User: Which surface of YhcF does this minibinder cover, and with which residues? These are the two chains I'm starting from.
Target, the GntR-family DNA-binding transcriptional regulator YhcF: MQWNIDSERPVYIQLIEQIQAGIISGHYSLGDKLPSVRELAAQAGVNPNTMQRALSELEQTGLVYTHRTSGRYITSDVEMIRKLKKQSGKDIVLDFIERMKQIGYEKKDILEIVTKILGEMIE
Starting binder: MSEEEEMRELFERAERIYERLMELLRQGEDADMERADELIDEFFEVAEEAERRGFSRLIRQLRSSRRFRYLYNLYFLRQLAAGRRR

Predicted structure:
């Protein structure tokens, strides 16, 4: 997993966001074991206590759970991941639409340019 | 008070919560996480009100903003977990 931790926002939040993205994208497989807190912290270049707090928050959300003697695992709740992925995709599209409107595009024009670019990539 | 004014006041409240939370979390390991949790709960109250009232434009603003996306995702996930308990 590629970490991109910057100094603009608290490290804690960035860790949560990037782990969530890894789960949604399938970088971490459903039901699989996460690397240890120490391994994740080393990979991200962050304090293990900060990583521990980020993982605890993800556990409260149900994306991650702790198996008493084995460590932390990705949820096997396929529907939860599907809903989160769908919502995350919707949020990205909404952000894109707002940015396009800020530079003067109307809804119809946005649809046309997206369709054209997608056709160039696929068709 | 008009719906537009109510939406604006909720958004301003979300902004104040966000700024306070970011200031707190910038303290790193020294951050008062109990207080951070209280601020997160306050944001959940704003999100709940926006959804209960059907304030679609406000919800869109909160979701599309990089500033609030973290908090709104936490709210969304907590609602999913809560729904499964019943």
């Amino acid at each position: 997993m590629q970490w991109n931790i910057d100094s603009e926002r608290p490290v804690y939040i960035q860790l949560i966001e990037q782990i969530q993205a890894g789960i949604i994208s399938g970088h971490y497989s459903l039901g699989d074991k996460l690397p240890s807190v120490r391994e994740l912290a080393a990979q991200a270049g962050v304090n293990p206590n900060t990583m521990q707090r980020a993982l605890s928050e993800l556990e409260q959300t149900g994306l991650v759970y702790t198996h008493r003697t084995s460590g932390r695992y990705i949820t096997s709740d396929v529907e939860m991941i599907r809903k989160l992925k769908k919502q995350s995709g919707k949020d990205i599209v909404l952000d894109f639409i707002e940015r396009m409107k800020q530079i003067g595009y109307e809804k119809k024009d946005i649809l046309e340019i997206v369709t054209k670019i997608l056709g160039e990539m696929i068709e | 008070m008009s719906e537009e004014e109510e939406m604006r006041e909720l958004f301003e409240r979300a902004e104040r919560i966000y700024e306070r939370l970011m200031e707190l979390l910038r303290q790193g390991e020294d951050a008062d996480m109990e207080r951070a949790d209280e601020l997160i709960d306050e944001f959940f109250e704003v999100a709940e009100e926006a959804e209960r009232r059907g304030f679609s434009r406000l919800i869109r603003q909160l979701r599309s903003s990089r500033r609030f996306r973290y908090l709104y995702n936490l709210y969304f996930l907590r609602q999913l977990a809560a729904g499964r308990r019943r």

Reply: It covers a mostly helical surface with both greasy and charged patches. Every structure and binding effect we discuss is computed; none has been measured. At one end, the binder's M22 and L25 sit on the target's P10 and I13, with L25 also reaching Y12. In the middle, binder Y70 packs on target I13 and I16, while binder L74 lies against E57, an acidic target residue. Further along, binder F76, L77 and L80 cover a stretch around target K83, L84 and Q87. At the far end, binder R60 and S64 rest on target L94. The target therefore offers nonpolar footholds with charges scattered between them: E57, D91 and D95 are negative, K83 and K90 positive.

User: Let's take this design as the reference. I'd welcome your opinion on whether R63Q, in the binder's third helix, pushes the affinity of the binder up or down.

Reply: Up, by a plain margin in the predictions, so R63Q becomes the reference. The original R63 hydrogen-bonds to target Q87 and packs on Q87 and D91, but its positive charge also sits close to target K90. Q63 makes only slight contact with those three residues. Fewer contacts with better predicted binding suggests that relieving the repulsion from K90 matters more than the lost hydrogen bond.

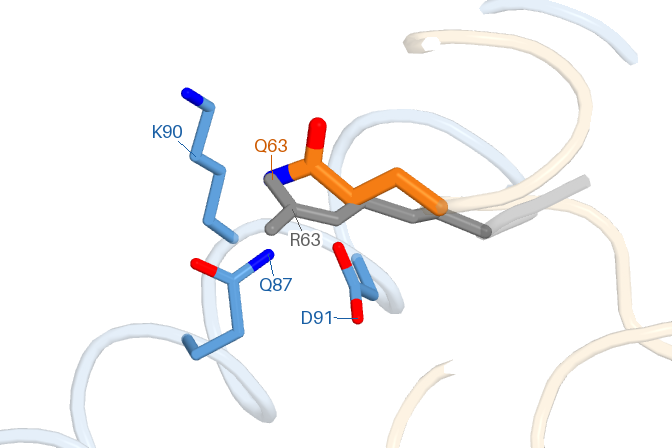
R63Q, with the old side chain in gray, the new one in orange and target residues Q87, K90 and D91 in blue. Throughout, dashed lines are the polar contacts of just the one model drawn; only those that persist from model to model count as bonds in the text.

User: Is it correct to say that the R86L variant outperforms the running best in binding the target? That residue is in the loop near the binder's C-terminus.

Reply: Incorrect; it is predicted to underperform by a large margin, and the reference stays put. R86 has only a glancing contact with target K83, and the model doesn't settle on a dependable placement for the leucine variant. The contacts don't explain so large a drop from a residue this peripheral.

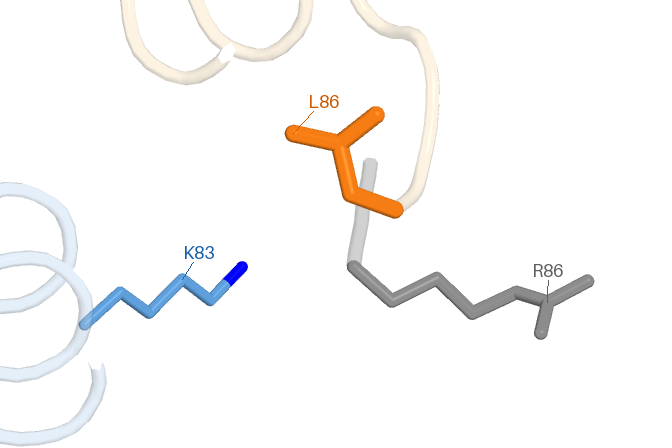
R86L laid onto the earlier design's pose, with target residue K83.

User: What verdict would you give S64R for binding the target?

Reply: Unfavourable; predicted binding goes down sharply, and S64 is kept. In the reference, this small helix 3 residue packs on target L94. With arginine there, the predicted complex is too uncertain for its new contacts to be read. A likely reason for the loss is that a long, charged side chain suits a close nonpolar contact with leucine poorly.

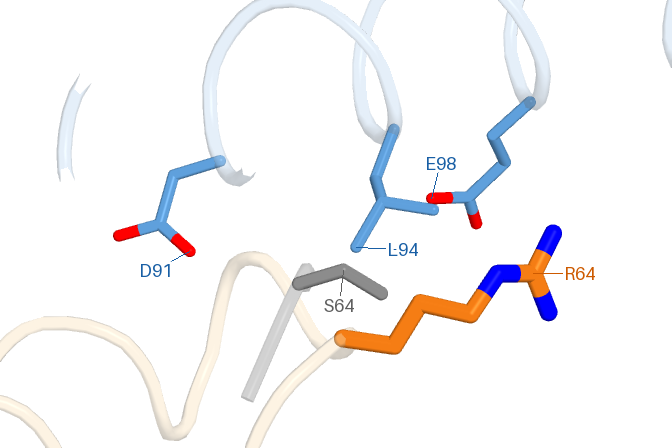
S64R, shown with target residues D91, L94 and E98.

User: I would be grateful to learn whether the M22K/S64R variant is expected to keep, gain or lose binding to the target.

Reply: It is likely to lose binding, again by a large margin, so neither mutation is carried forward. M22, in helix 1, packs on target P10 and I13, and S64 packs on L94 at the other end of the interface. Neither replacement has a trustworthy modelled position. Lysine brings charge to a nonpolar contact, which may hurt, but S64R is already predicted to be damaging alone, so this pair can't show what M22K does.

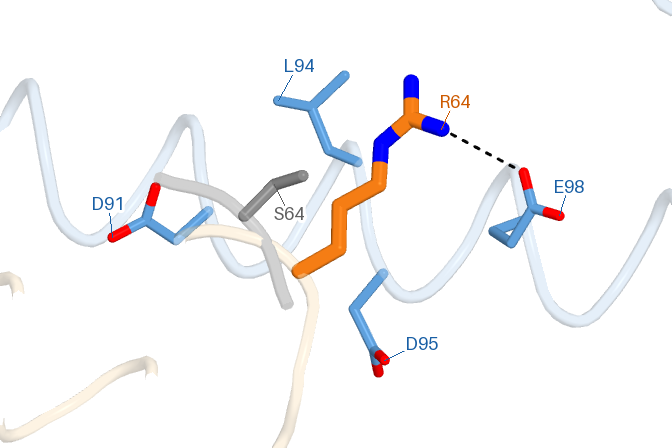
S64R in the M22K/S64R variant, with target residues D91, L94, D95 and E98.

User: I'd like your opinion on Y70D, then. Does swapping that helix 4 tyrosine for aspartate push affinity up or down?

Reply: Down, and far down in the predictions; Y70 stays. In the reference, its ring packs on target I13, I16 and E57, and its side chain hydrogen-bonds to E57. No reliable arrangement emerges with D70. The probable problem is twofold: aspartate has no aromatic surface to offer the isoleucines, and it brings a negative charge towards acidic E57.

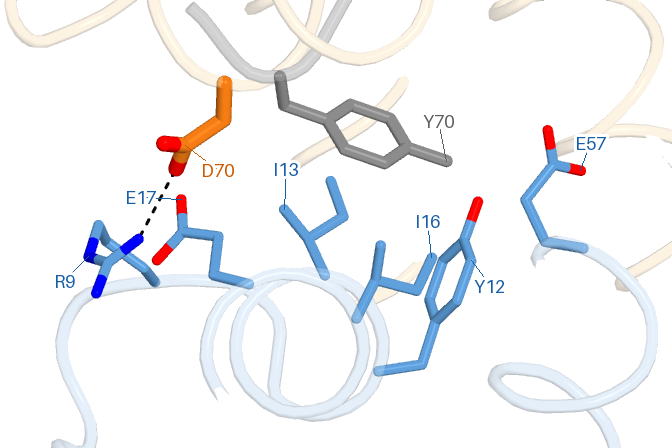
Y70D, with target residues R9, Y12, I13, I16, E17 and E57.

User: Would it be correct to say that the L74R/R86Q variant outperforms the running best? One change is in helix 4, the other in the C-terminal loop.

Reply: Correct; it is predicted to outperform the reference by a large margin, and both mutations are carried forward. L74 packs on target E57. R74 still does, while adding a salt bridge to E57 and contact with T61. Q86 touches K83 and R82 only lightly. Elsewhere, the backbones of binder G28 and E29 gain hydrogen bonds to target R53, and N73 gains one to Q20, although L77 loses its contact with L63 and R78 its hydrogen bond to Q60. Pairing a positive side chain with E57 is a plausible source of the gain, but the two mutations weren't separated.

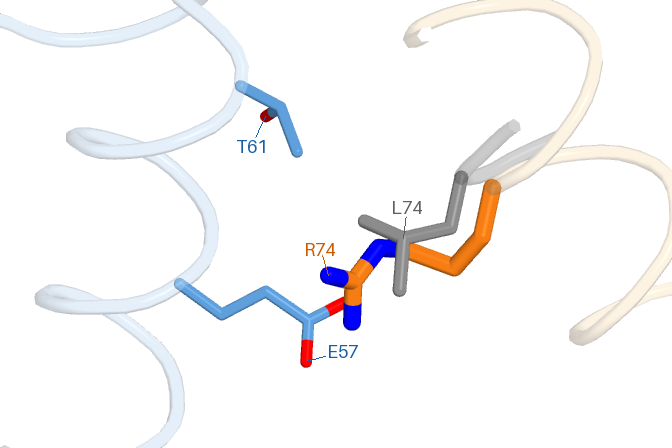
L74R, with target residues E57 and T61.

User: What verdict would you give A31G/N73Y, which alters a loop residue and a helix 4 residue together?

Reply: Unfavourable; predicted binding falls far below the reference, which keeps A31 and N73. A31 only grazes target R53, whereas N73 hydrogen-bonds to target Q20. The variant's pose is too uncertain to show what replaces either contact. The bulk of tyrosine at a site that held a compact polar residue may be a factor, but the pair doesn't tell us which mutation does the harm.

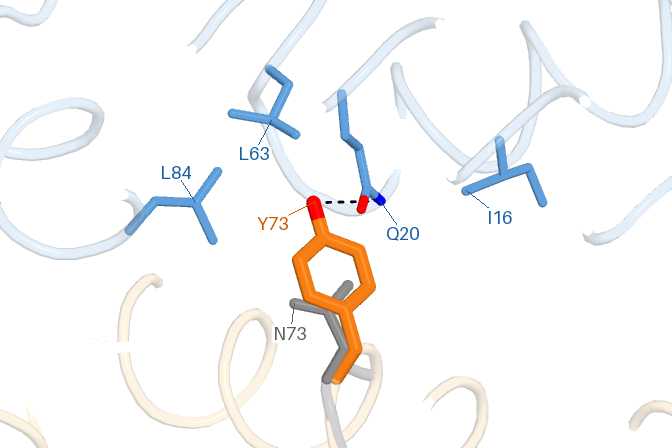
N73Y, with target residues I16, Q20, L63 and L84.

User: And the Y70F/F76Q variant: is it expected to keep, gain or lose binding to the target?

Reply: It is likely to keep it; the prediction is about level, so the reference is unchanged. F70 retains the packing on target I13 and I16 and touches E17, but gives up the hydrogen bond to E57. Q76 still packs on K83 and hydrogen-bonds to Q87, replacing the broader contact F76 made with K83, L84 and Q87. The binder also shifts: R69 gains a salt bridge with D91, while the backbone bonds to R53 and the N73 bond to Q20 disappear. New contacts may be offsetting lost ones, which would fit a flat result.

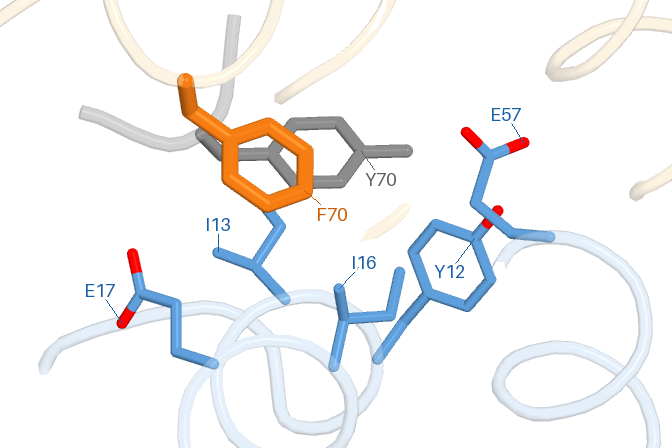
Y70F, with target residues Y12, I13, I16, E17 and E57.

User: I'd welcome your view on R26M/L62M/R66P. Do these three mutations together push affinity up or down?

Reply: Up, plainly, according to the predictions, and all three join the reference. R26 hydrogen-bonds to the backbone of target E8; M26 instead packs on R9 and P10. Residue 62 has no lasting contact with the target before or after. R66 forms a salt bridge with D95 but lies near the like-charged R99, whereas P66 simply packs on D95. Nonpolar contact at P10 and less repulsion near R99 could both help, though nothing here divides the credit among the three.

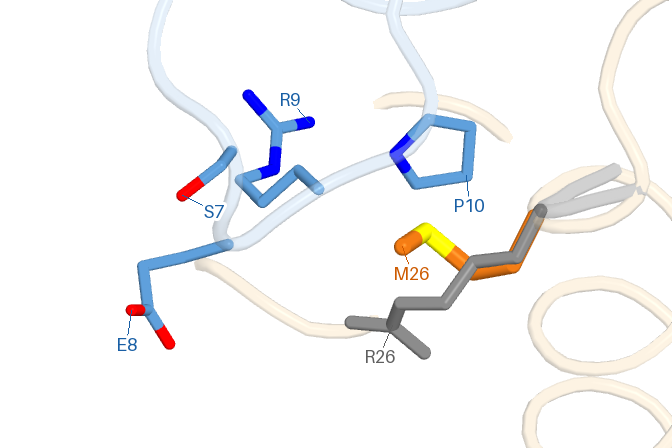
R26M, with target residues S7, E8, R9 and P10.

User: Is it correct to say that the Y70N/R74Q variant outperforms this new reference?

Reply: Incorrect; it is predicted to do far worse, so Y70 and R74 remain. N70 touches target I13 and E17 but loses I16 and the hydrogen bond to E57. Q74 packs on I16 and E57 without the salt bridge. R78 picks up a salt bridge with E57, yet R69 loses its own with D95. The likely cost is the aromatic surface and the positive charge given up in the middle of the interface, although the pair can't apportion it.

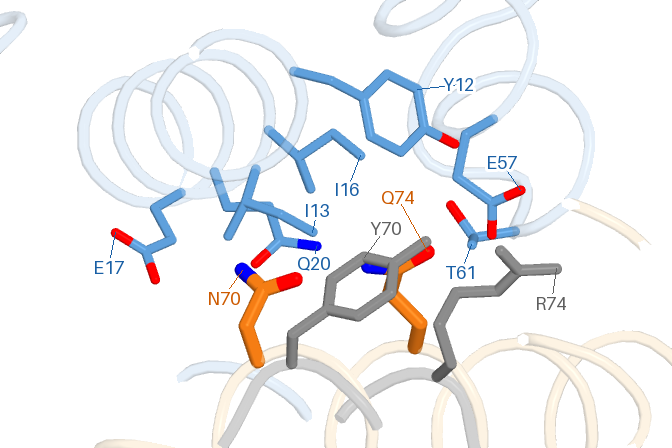
Y70N and R74Q, with target residues Y12, I13, I16, E17, Q20, E57 and T61.

User: What verdict would you give A81Q? Alanine 81 is in helix 4, towards its end.

Reply: Neutral; predicted binding is flat, and A81 is retained. The alanine has no steady contact with the target. Q81 reaches the backbone of target Q60 and T61 with hydrogen bonds and packs on T61. Those additions look attractive, yet they bring no predicted gain, and the contacts alone don't say why.

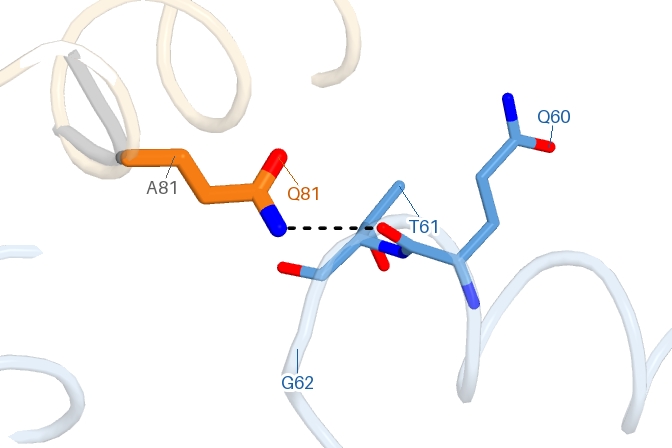
A81Q, with target residues Q60, T61 and G62.

User: I would be grateful to learn whether Q63D/L77E is expected to keep, gain or lose binding.

Reply: It is likely to lose binding, by a large margin, so Q63 and L77 stay. In the current reference, Q63 packs on target L94, and L77 packs on T61 and L84. The variant has no dependable modelled interface to compare. Putting a charged glutamate where leucine meets L84 is a reasonable suspect, but Q63D changes at the same time.

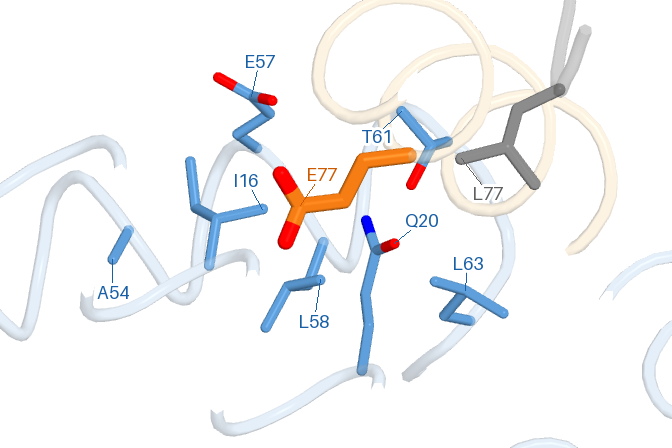
L77E laid onto the earlier design's pose, with target residues I16, Q20, A54, E57, L58, T61 and L63.

User: Does S64L/Y70F push the affinity up or down, in your opinion?

Reply: Down, and strongly so in the predictions; neither mutation is kept. L64 still packs on target L94, just as S64 does. F70 still packs on I13 and I16 but loses E57. Around them, Q63 loses L94, the G28 backbone loses R53, and N73 loses Q20, though R74 gains a hydrogen bond to Q20. The larger leucine may be disturbing its surroundings. Y70F was also present in a variant predicted to be level, so it isn't an obvious culprit by itself.

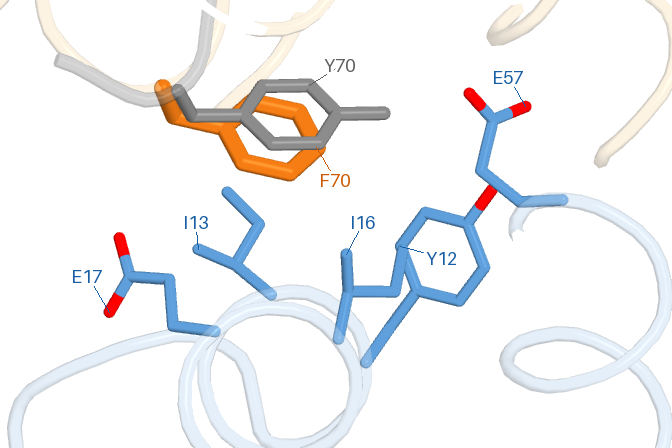
Y70F in the S64L/Y70F variant, with target residues Y12, I13, I16, E17 and E57.

User: Is it correct that M22Y/R74L/L77F outperforms the running best?

Reply: Incorrect; it is predicted to underperform heavily, and the reference keeps all three original residues. Y22 hydrogen-bonds to the backbone of target E8 and still packs on P10, but loses I13. L74 keeps its packing on E57 without the salt bridge. F77 spreads over T61, K83, L84 and Q87, so it has more contacts than L77. The binder shifts, and Y70 loses its hydrogen bond to E57. Losing the charge pairing at E57 may contribute, but three mutations at once leave the cause open.

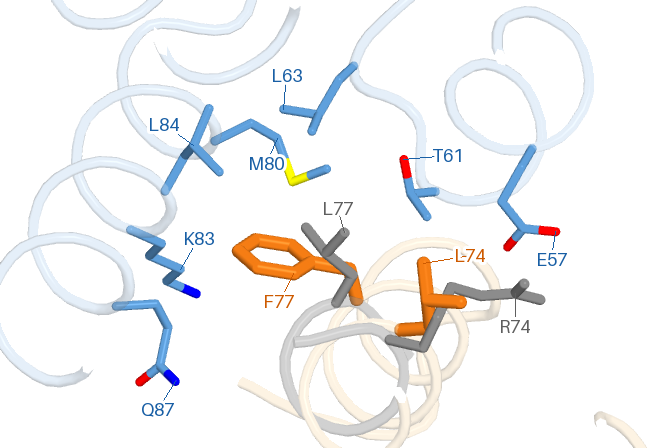
R74L and L77F, with target residues E57, T61, L63, M80, K83, L84 and Q87.

User: What verdict would you give L77N, with nothing else changed?

Reply: Unfavourable; predicted binding goes down by a large margin, so L77 stays. Leucine packs on target T61 and L84, and the asparagine variant yields no pose worth interpreting. Here the loss belongs to a single mutation. The likely reason is that a polar side chain is a poor substitute for leucine against L84.

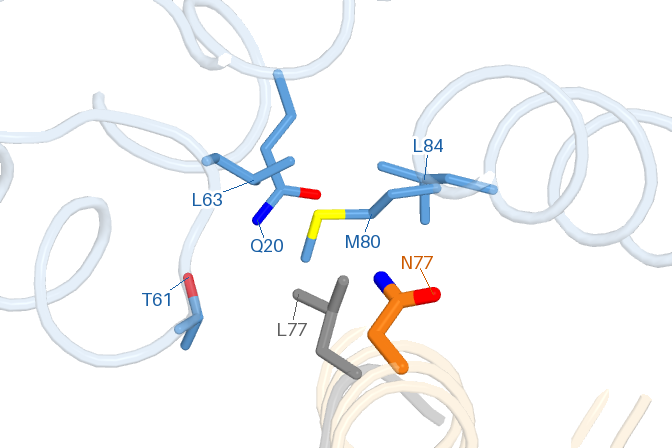
L77N laid onto the earlier design's pose, with target residues Q20, T61, L63, M80 and L84.

User: How about Q63H/Y70L/Q86Y: is it expected to keep, gain or lose binding?

Reply: It is likely to lose binding, again by a wide margin, and none of the three is adopted. Q63 packs on target L94, Y70 packs on I13, I16 and E57 with a hydrogen bond to E57, and Q86 only brushes K83. The variant's contacts can't be read with confidence. Leucine is nonpolar but lacks tyrosine's ring and hydroxyl, which may matter at position 70; the other two mutations could contribute as well.

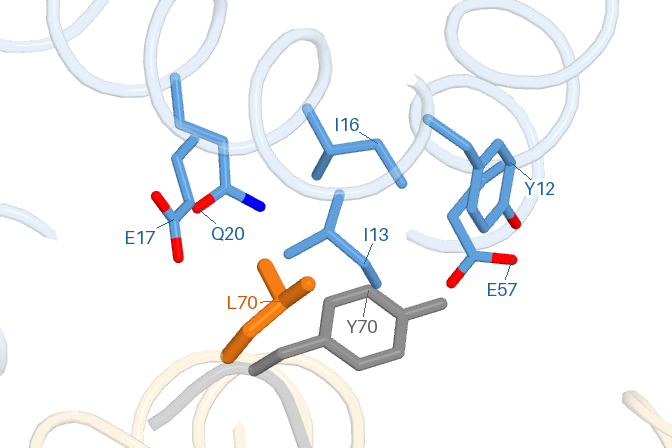
Y70L, with target residues Y12, I13, I16, E17, Q20 and E57.

User: I'd welcome your opinion on G28D/S64A too. Up or down?

Reply: Up, by a plain margin in the predictions, and both mutations enter the reference. G28 touches the target through a backbone hydrogen bond to R53. D28 keeps that bond and adds a side-chain hydrogen bond to T50, along with packing on it. A64 still packs on L94, as S64 did, while E29 loses its hydrogen bond to N47. The new polar contact with T50 is a likely contributor, but the mutations were only tried together.

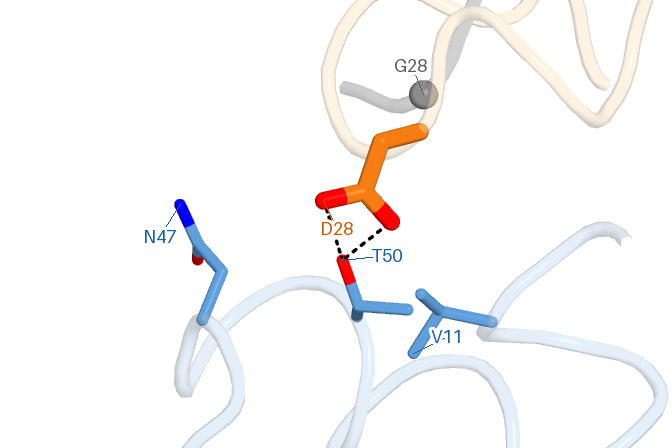
G28D, with target residues V11, N47 and T50.

User: So which design is the best overall, and what does this target want from a binder?

Reply: The best is the reference we have just reached, carrying R26M, G28D, L62M, R63Q, S64A, R66P, L74R and R86Q. It is predicted to bind far better than the starting design.
Final binder: MSEEEEMRELFERAERIYERLMELLMQDEDADMERADELIDEFFEVAEEAERRGFSRLIRQMQASPRFRYLYNRYFLRQLAAGRRQ

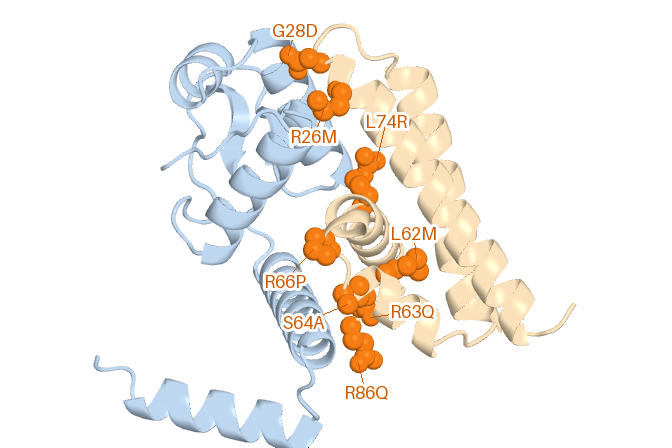
The whole final complex, with the target in pale blue, the binder in pale orange and the side chains that differ from the start as orange spheres.

Reply: The predictions favor an aromatic residue at binder position 70, against target I13 and I16. Tyrosine is the safest choice: aspartate alone is strongly unfavourable, and phenylalanine is level in one combination but poor in another. At position 77, they favor keeping leucine against T61 and L84, since asparagine alone is costly and the combinations with glutamate or phenylalanine also fail. Position 74 appears to want a positive charge facing E57, though arginine was never tested there by itself.

Near L94, position 64 favors a small residue. Arginine is harmful, and leucine appears in a losing pair. Next to it, neutral glutamine at position 63 is predicted to be better than arginine, whose charge sits near K90. Around P10, nonpolar M22, L25 and M26 form the final contacts, and aspartate at position 28 offers a polar partner for T50; the benefits of M26 and D28 still carry the doubt of combined changes.

What the predictions advise against is charge buried in the nonpolar contacts, bulk beside L94, and counting contacts as if each one guaranteed affinity: A81Q adds several and gains nothing. Position 86 also deserves caution, because leucine there is predicted to be very damaging for reasons the contacts don't reveal.